A walk through the interface of a minibinder and a lipocalin-like protein

The target is a lipocalin-like domain-containing protein from Bacteroidaceae, and the binder is a three-helix miniprotein of 63 residues. All structures and binding effects described here come from computation, not measurement.

Target sequence: MKKNLFFYVFAVLCTMPFFTSCSDDDDPVETVSAADSVIGDYQGNLSIALVTDGVSVPTGDAISQTISVAKAGDNAVDLQITDFTFMEMPIGNIALENCQLTSAGDNTYNFTATSSLAVAGMLEADIDATGTFENGKLNLDLNIDNVSLLGNPVPYTVEVTYEGTKAAN

Starting design: SPQEASILKHYAQLSPGQKRMMRKMIRLLASVDRKLKPKSRNKRALRAFARFVQILERAAAAN

Structure prediction before any mutation:
């Protein structure tokens, strides 16, 4: 009898951490940062052109593209362009890290970023990005320069234009 | 030439899939070059690149 009461009390204490009743950390609303306003997955279209001497030649039709936007800080985001393919060459993922957001008013944020790409002994280039988040839309321009192919300079700039909308869910 | 030999060596080291992708890229670049008449400022760089593309086109035709 005494040991059974002891176990019951002990079991009750161990189930008191059913603590769900004491958890008030379910607050749905945080202080909204610039980054919190723009994070999510964007669905959109990507267009690629080759440029020299101010003349632009499109390389094909617009391509469906998802861009993932993750929080890097209160005023910074990371962008990932997944499974980027250029002229049927699988480039892989393009990462734009620590993109600092600058407010342009009316839920509008601007950013710039730099990155690079390399395809195993075939292609190397530098990436300069300029982007805008506005009311659930992402506009992103990539300027791909200093392109080399098999170690040989390519005298063209590659311009990429993206327009996407944040996925509702 | 030593430069041509280096280009051909790099091309030969590509996988069959990479060679297929390179051929498509070469065709696009050659097509763009024909549409974009070179201006005097960049004629040397564009000519050097056109020679590079021609070397690769010959290599691709042989393989």

The starting design lays its second helix across a largely nonpolar surface. At one end, binder Leu14, Gln18 and Met22 gather around target Met122. In the middle, binder Met25 and Leu28 meet target Met87, and binder Lys24 forms a salt bridge with target Glu88. At the far end, binder Val32 and Leu36 rest on the strands bearing target Leu50, Val55 and Val57. The first and third helices flank the target loop running from Leu149 to Tyr156, where binder His10 hydrogen-bonds to the backbone of target Leu150.

Each round makes substitutions in the binder, starting from the best design so far, and is judged against that design.

Round 1. Leu14 to Tyr alters a residue in the binder's first loop that touches target Met122 and Leu150. Modeling suggests that the binder loses affinity, and leucine stays. Tyrosine keeps both partners, but binder Met21 loses contact with target Met89. The larger, more polar ring may fit this nonpolar spot less comfortably.

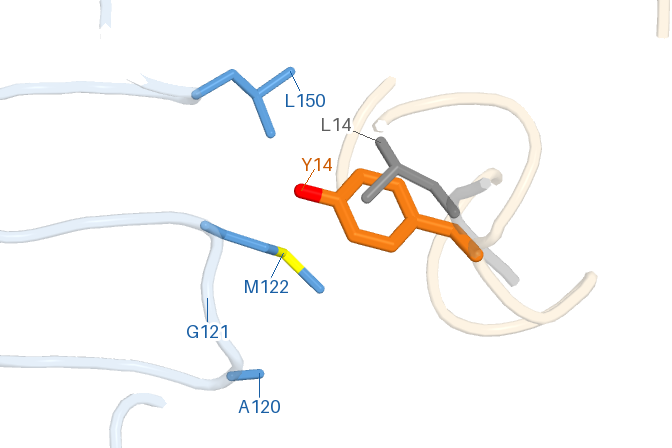
Leu14 to Tyr, with the old side chain in gray, the new one in orange, and target Ala120, Gly121, Met122 and Leu150 in blue. Each close-up shows one of several predicted models, with close polar atoms joined by dashes; only those that persist from model to model count as bonds in the text.

Round 2. Met21 to Asn changes a second-helix residue lying against target Glu88 and Met89. There is reason to expect binding that is neither stronger nor weaker, and the substitution is not kept. Asparagine touches target Pro90 instead, so a long nonpolar side chain seems dispensable here.

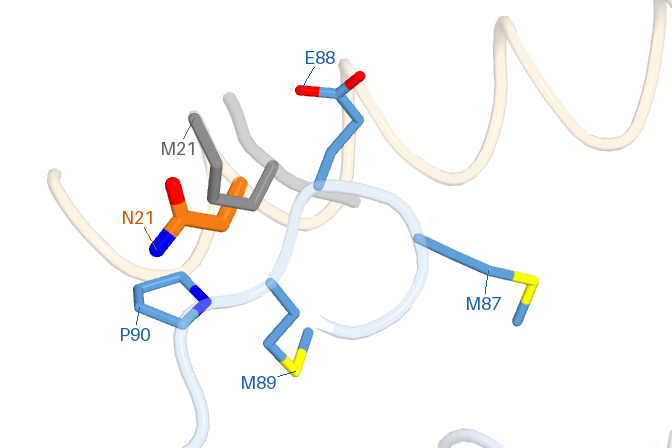
Met21 to Asn beside target Met87, Glu88, Met89 and Pro90.

Round 3. Gln18 to Phe, Met25 to Leu and Lys35 to Val all fall in the second helix. Gln18 touches target Met122, Met25 sits among target Met87, Met89 and Leu149, and Lys35 only grazes target Val57. Here the substitutions sharply lower predicted binding and are dropped. The variant cannot be placed reliably on the target. An oversized ring at position 18 or the loss of flexible Met25 could contribute, but neither is tested alone.

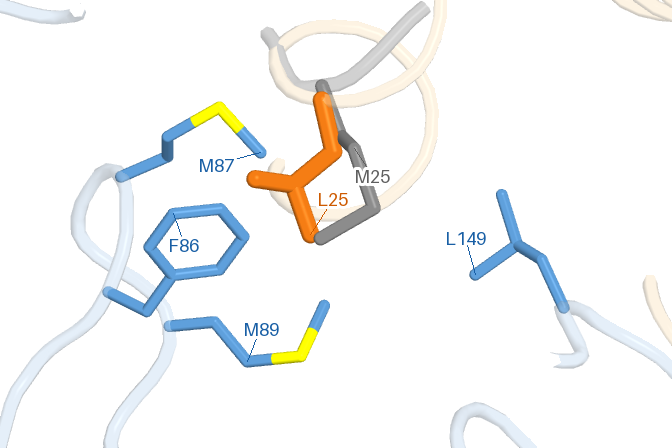
Met25 to Leu, overlaid on the earlier design's pose, with target Phe86, Met87, Met89 and Leu149.

Round 4. The binder is changed by Gln18 to Trp, at the same contact with target Met122. What follows for modeled binding is severe impairment, so glutamine stays. No dependable bound arrangement emerges, perhaps because the rigid indole needs more room than this site offers.

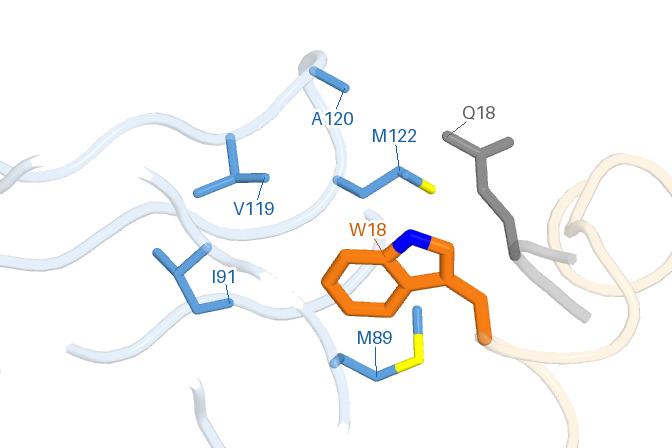
Gln18 to Trp near target Met89, Ile91, Val119, Ala120 and Met122.

Round 5. Leu14 to Met, Met22 to Arg and Phe49 to Asp come together. Leu14 and Met22 share target Met122 and Leu150, Met22 also reaches target Leu149, and Phe49, in the third helix, covers target Val154, Pro155 and Tyr156. Modeling suggests a large loss of affinity, and the set is discarded. The binder's placement becomes uncertain. Burying charges against nonpolar groups is costly, which is a plausible cause, though the individual effects cannot be separated.

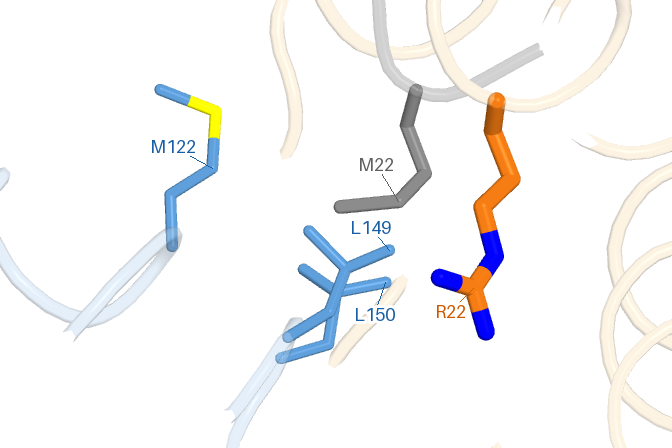
Met22 to Arg with target Met122, Leu149 and Leu150.

Round 6. Ser40 to Leu changes a residue in the loop after the second helix that has no lasting target contact. There is reason to expect much stronger binding, and this becomes the best design so far. Leucine rests on target Asp53 and Val55, and binder Lys43 gains a salt bridge to that aspartate, although binder Leu36 loses target Val55 and Val57. The longer nonpolar side chain probably extends the interface onto surface that serine could not cover.

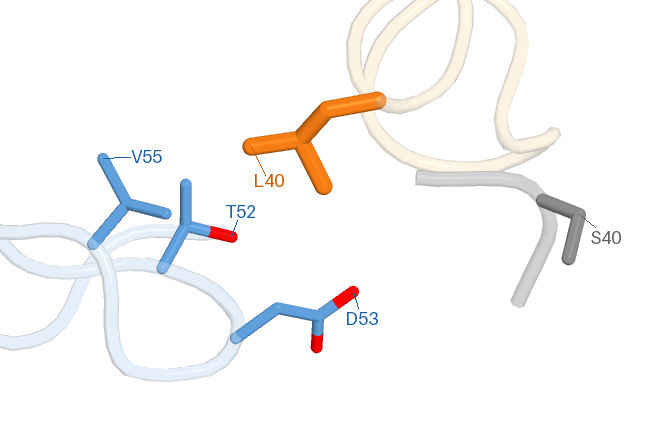
Ser40 to Leu, with the old binder overlaid on the new pose, beside target Thr52, Asp53 and Val55.

Round 7. Ile7 to Met alters a first-helix residue that makes no consistent target contact in the current model. Here the substitution lowers predicted binding and is not kept. Methionine reaches target Leu150 and Asn152, and binder Tyr11 also meets that leucine. These added contacts do not explain the decline.

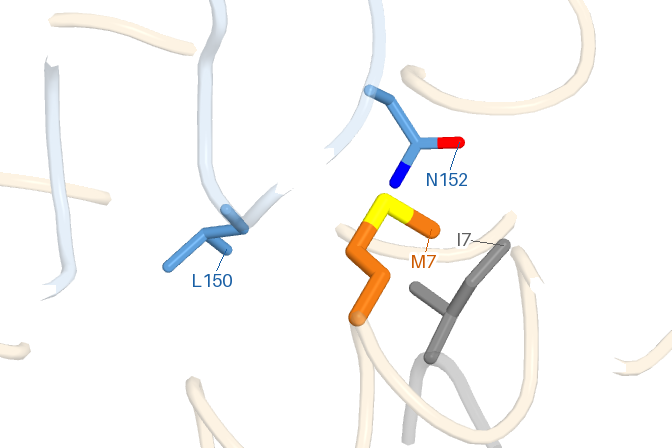
Ile7 to Met near target Leu150 and Asn152.

Round 8. The binder is changed by His10 to Tyr, Leu28 to Phe and Ile55 to Met. His10 currently touches target Leu150 and hydrogen-bonds to the backbone of target Gly121, Leu28 meets target Thr59 and Met87, and Ile55 has no regular target partner. The computed result is impaired binding, and all three are dropped. Tyr10 adds target Gly151 but lacks the hydrogen bond, while Phe28 adds target Leu50. Binder Tyr11 and Leu29 also gain contacts. The lost bond may outweigh the extra packing, though this round cannot isolate it.

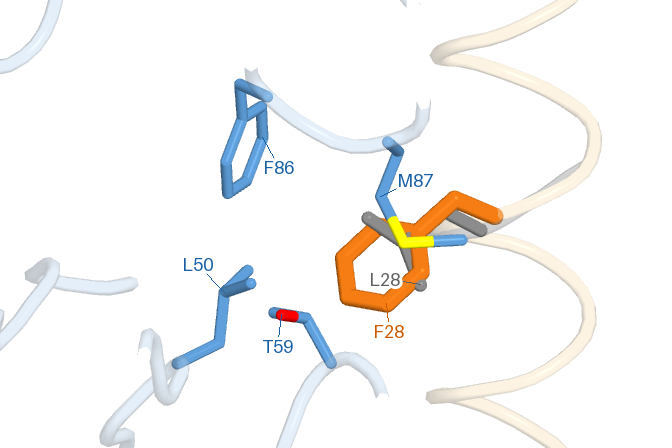
Leu28 to Phe among target Leu50, Thr59, Phe86 and Met87.

Round 9. Gln18 to Leu replaces the amide lying against target Met122. Modeling suggests that the binder gains affinity, and Leu18 is carried forward with Leu40. Leucine keeps the contact and plausibly suits the nonpolar methionine without much added bulk. Binder Ser6 gains a hydrogen bond to target Asn152, Ile7 touches that same residue, and His10 meets target Gly151. Meanwhile, binder Met21 loses target Met89, and binder Val32 and Leu36 lose target Tyr156, so the effect may not be purely local.

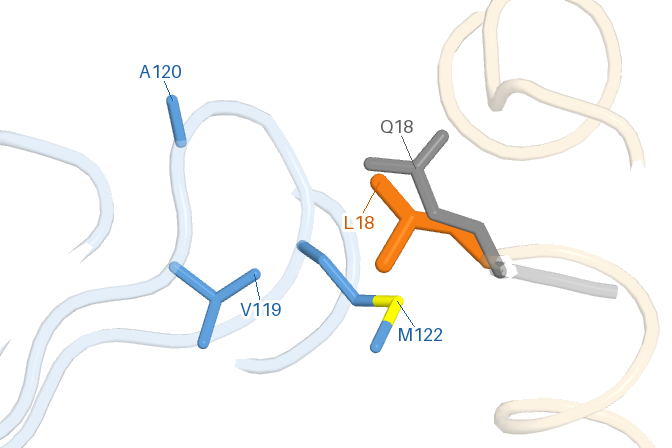
Gln18 to Leu beside target Val119, Ala120 and Met122.

Round 10. Gln3 to Glu puts a charge near the start of the first helix, where glutamine just brushes target Asn152 and Pro153. There is reason to expect far weaker binding, so Gln3 stays. The model finds no trustworthy placement. Repulsion from this generally acidic target is conceivable, but such faint contacts do not account for so large an effect.

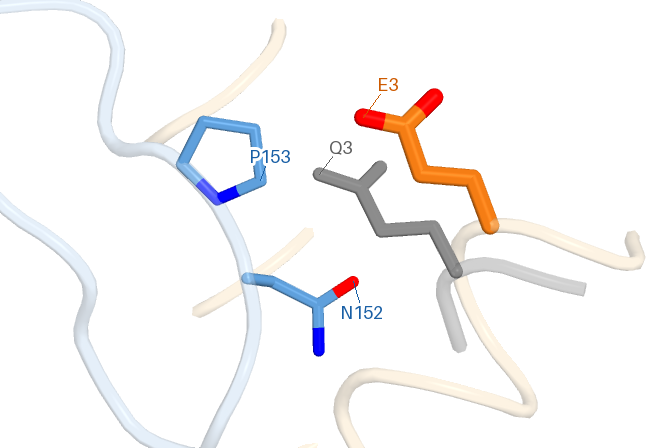
Gln3 to Glu, overlaid on the earlier design's pose, near target Asn152 and Pro153.

Round 11. Ile7 to Met returns, now in a design where isoleucine touches target Leu150 and Asn152. Here it greatly lowers predicted binding and is rejected. No reliable complex is available to inspect. Methionine fares worse in both backgrounds, which suggests that isoleucine's compact, branched shape suits this position.

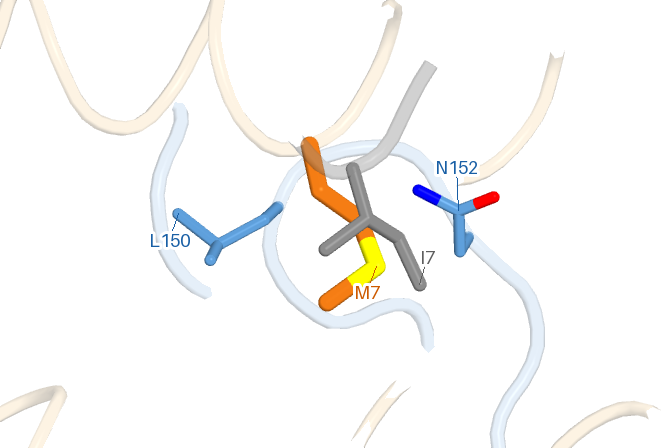
Ile7 to Met with target Leu150 and Asn152.

Round 12. The binder is changed by Leu18 to Tyr, opposite target Met122. What follows for modeled binding is impairment, and leucine stays. Tyrosine still touches the methionine, but together with the tryptophan result, this suggests that the site accommodates aromatic rings poorly.

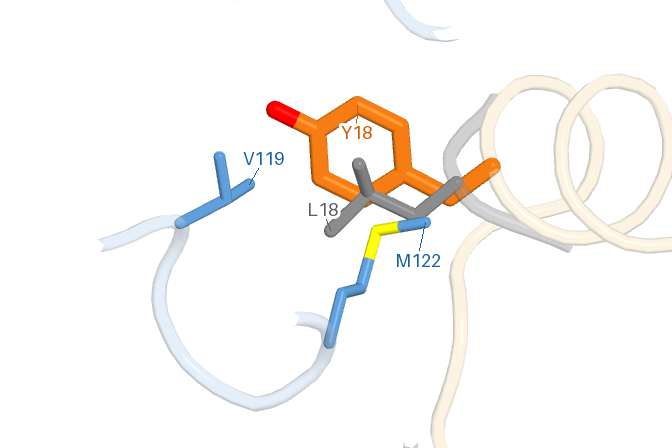
Leu18 to Tyr beside target Val119 and Met122.

Round 13. Ile7 to Met, Leu18 to Gln and Ala61 to Lys are combined. Ile7 touches target Leu150 and Asn152, Leu18 touches target Met122, and Ala61, late in the third helix, has no stable target contact. Modeling suggests that affinity falls, and none is kept. Met7 holds only target Asn152, while Gln18 still meets target Met122. The decline agrees with the single substitutions at positions 7 and 18, but cannot be assigned to either.

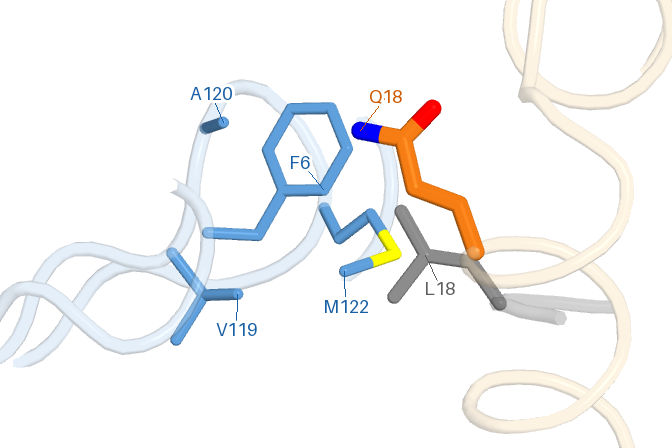
Leu18 to Gln near target Phe6, Val119, Ala120 and Met122.

Round 14. This round brings Leu28 to Tyr, Leu36 to Tyr and Asn42 to Gln. Leu28 lies on target Thr59, Met87 and Glu88, Leu36 lies on target Val55 and Val57, and the binder's loop residue Asn42 hydrogen-bonds to target Asp53. There is reason to expect much weaker binding, and the set is dropped. The variant has no well-defined position on the target. The rings might crowd the interface, or the longer amide might misplace the hydrogen bond.

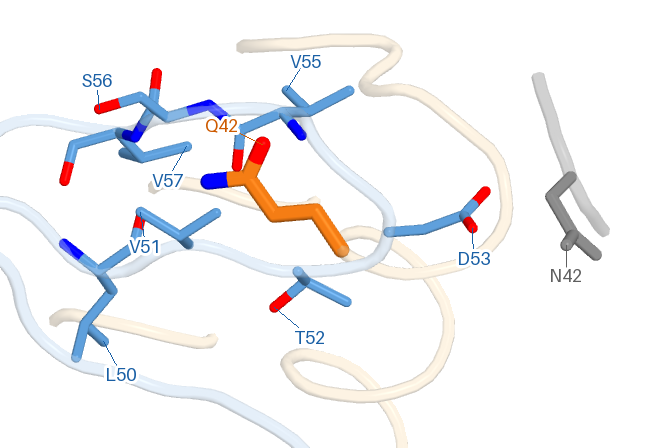
Asn42 to Gln, overlaid on the earlier design's pose, near target residues including Thr52, Asp53 and Val55.

Round 15. Gln3 to Ala, Ile7 to Glu and Leu29 to Ser are made together. Gln3 skims target Asn152 and Pro153, Ile7 meets target Leu150 and Asn152, and Leu29 spans target Met87 and Tyr156. Here the substitutions lower computed binding steeply and are discarded. With no credible docking to examine, the cause is uncertain, though making two nonpolar contact residues polar probably removes useful packing.

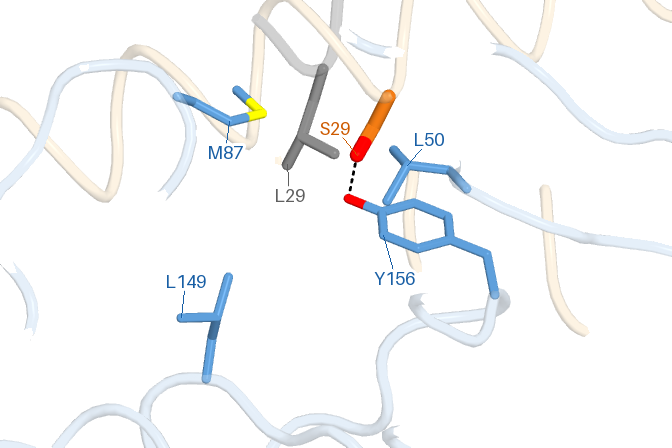
Leu29 to Ser among target Leu50, Met87, Leu149 and Tyr156.

Round 16. The binder is changed by Phe52 to Ile, where the third helix presses a ring against target Leu149, Val154 and Pro155. The predicted consequence for binding is major impairment, so phenylalanine stays. Isoleucine makes no lasting contact, and the binder shifts. Binder Ala45 and Phe49 gain contacts on the same target loop, while binder Leu14, Lys24 and Lys35 lose contacts elsewhere. The ring's reach seems to help seat the whole binder.

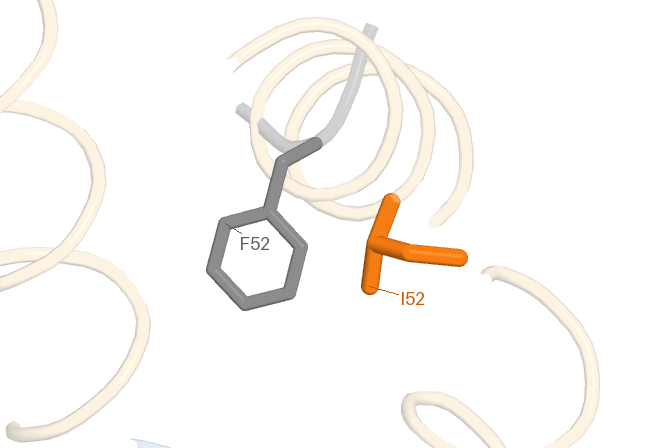
Phe52 to Ile, with the old binder overlaid on the new pose.

Round 17. Lys39 to Ser shortens a side chain at the end of the second helix that leans on target Val55. Modeling suggests a large loss of affinity, and lysine is retained. Serine has no steady partner, and the binder moves, losing the hydrogen bonds from its Ser6 to target Asn152 and from its His10 to the backbone of target Leu150. Lysine's hydrocarbon stem may act as a brace that also steadies distant contacts.

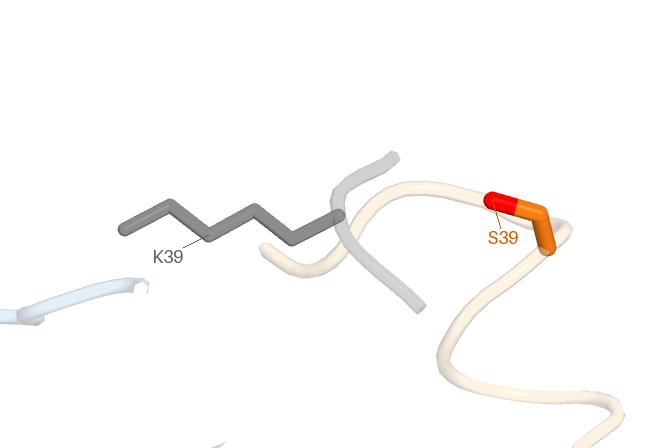
Lys39 to Ser, with the old binder overlaid on the new pose.

Round 18. Leu18 to Gln, Asp33 to Tyr and Ile55 to Met are combined. Leu18 touches target Met122, whereas Asp33, in the second helix, and Ile55, in the third, have no consistent target contact. There is reason to expect stronger binding, and all three are carried forward. Gln18 keeps target Met122, and neither Tyr33 nor Met55 engages the target steadily, so the contacts do not explain the gain. Removing a negative charge or altering the binder's own packing might help, but no single substitution can be credited.

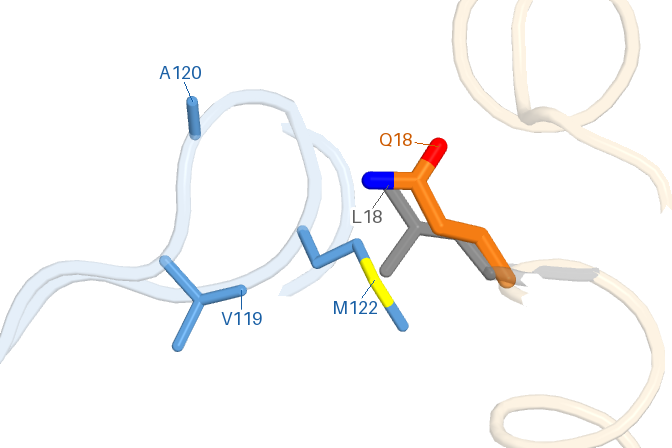
Leu18 to Gln beside target Val119, Ala120 and Met122.

Round 19. Lys24 to Val removes a positive charge from a second-helix residue resting against target Glu88. Here the substitution keeps predicted binding about steady and is not adopted. Valine still touches the glutamate, while binder Leu28 loses target Thr59. The charge at position 24 apparently contributes little in this design.

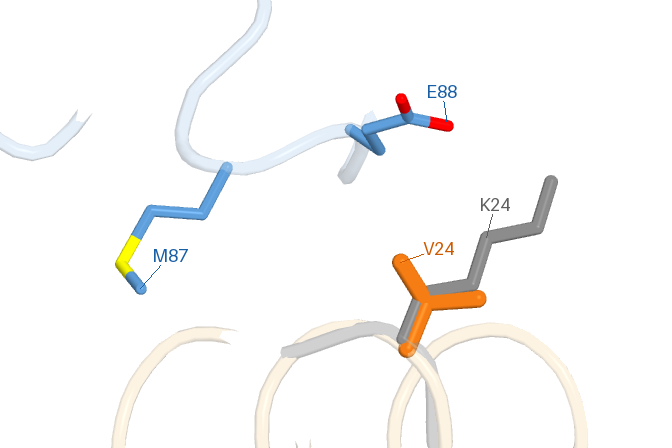
Lys24 to Val next to target Met87 and Glu88.

The best design overall comes from round 18. It differs from the start by Asp33 to Tyr, Ser40 to Leu and Ile55 to Met, with position 18 back at glutamine. It is predicted to bind far better than the starting design, and its interface is modeled with confidence.

Final design: SPQEASILKHYAQLSPGQKRMMRKMIRLLASVYRKLKPKLRNKRALRAFARFVQMLERAAAAN

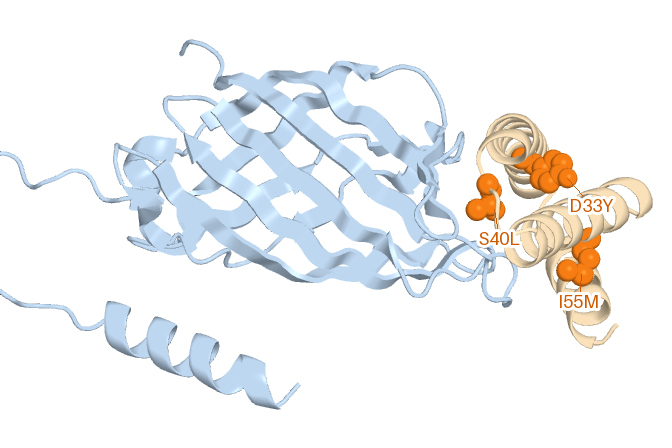
The whole final complex, with the target in pale blue, the binder in pale orange and the side chains that differ from the start as orange spheres.

For this target, the predictions favor a continuous nonpolar face held at both ends. At its center, binder Met22, Met25, Leu28 and Leu29 cover the patch around target Met87, Met122 and Leu149, while binder Val32 and Leu36 cover the neighboring strands. Evidence for these positions comes from contacts and combined substitutions only. Binder Phe49 and Phe52 lie along the target loop around Pro155, and position 52 clearly prefers phenylalanine to isoleucine.

Near target Asp53 and Val55, the models favor leucine at binder position 40, the largest single gain, and the long side chain of Lys39, with Asn42 supplying a hydrogen bond. Near target Leu150 and Asn152, they favor keeping binder Gln3 and Ile7, alongside the hydrogen bonds from binder Ser6 and His10. Position 18 accepts glutamine or leucine, with leucine ahead when compared alone. Positions 21 and 24 tolerate the smaller residues tried, and Tyr33 and Met55 are supported only as part of a combination.

The predictions argue against aromatic rings at binder position 18, tyrosine at 14, methionine at 7, glutamate at 3, shorter side chains at 39 and 52, and probably charges within the nonpolar face.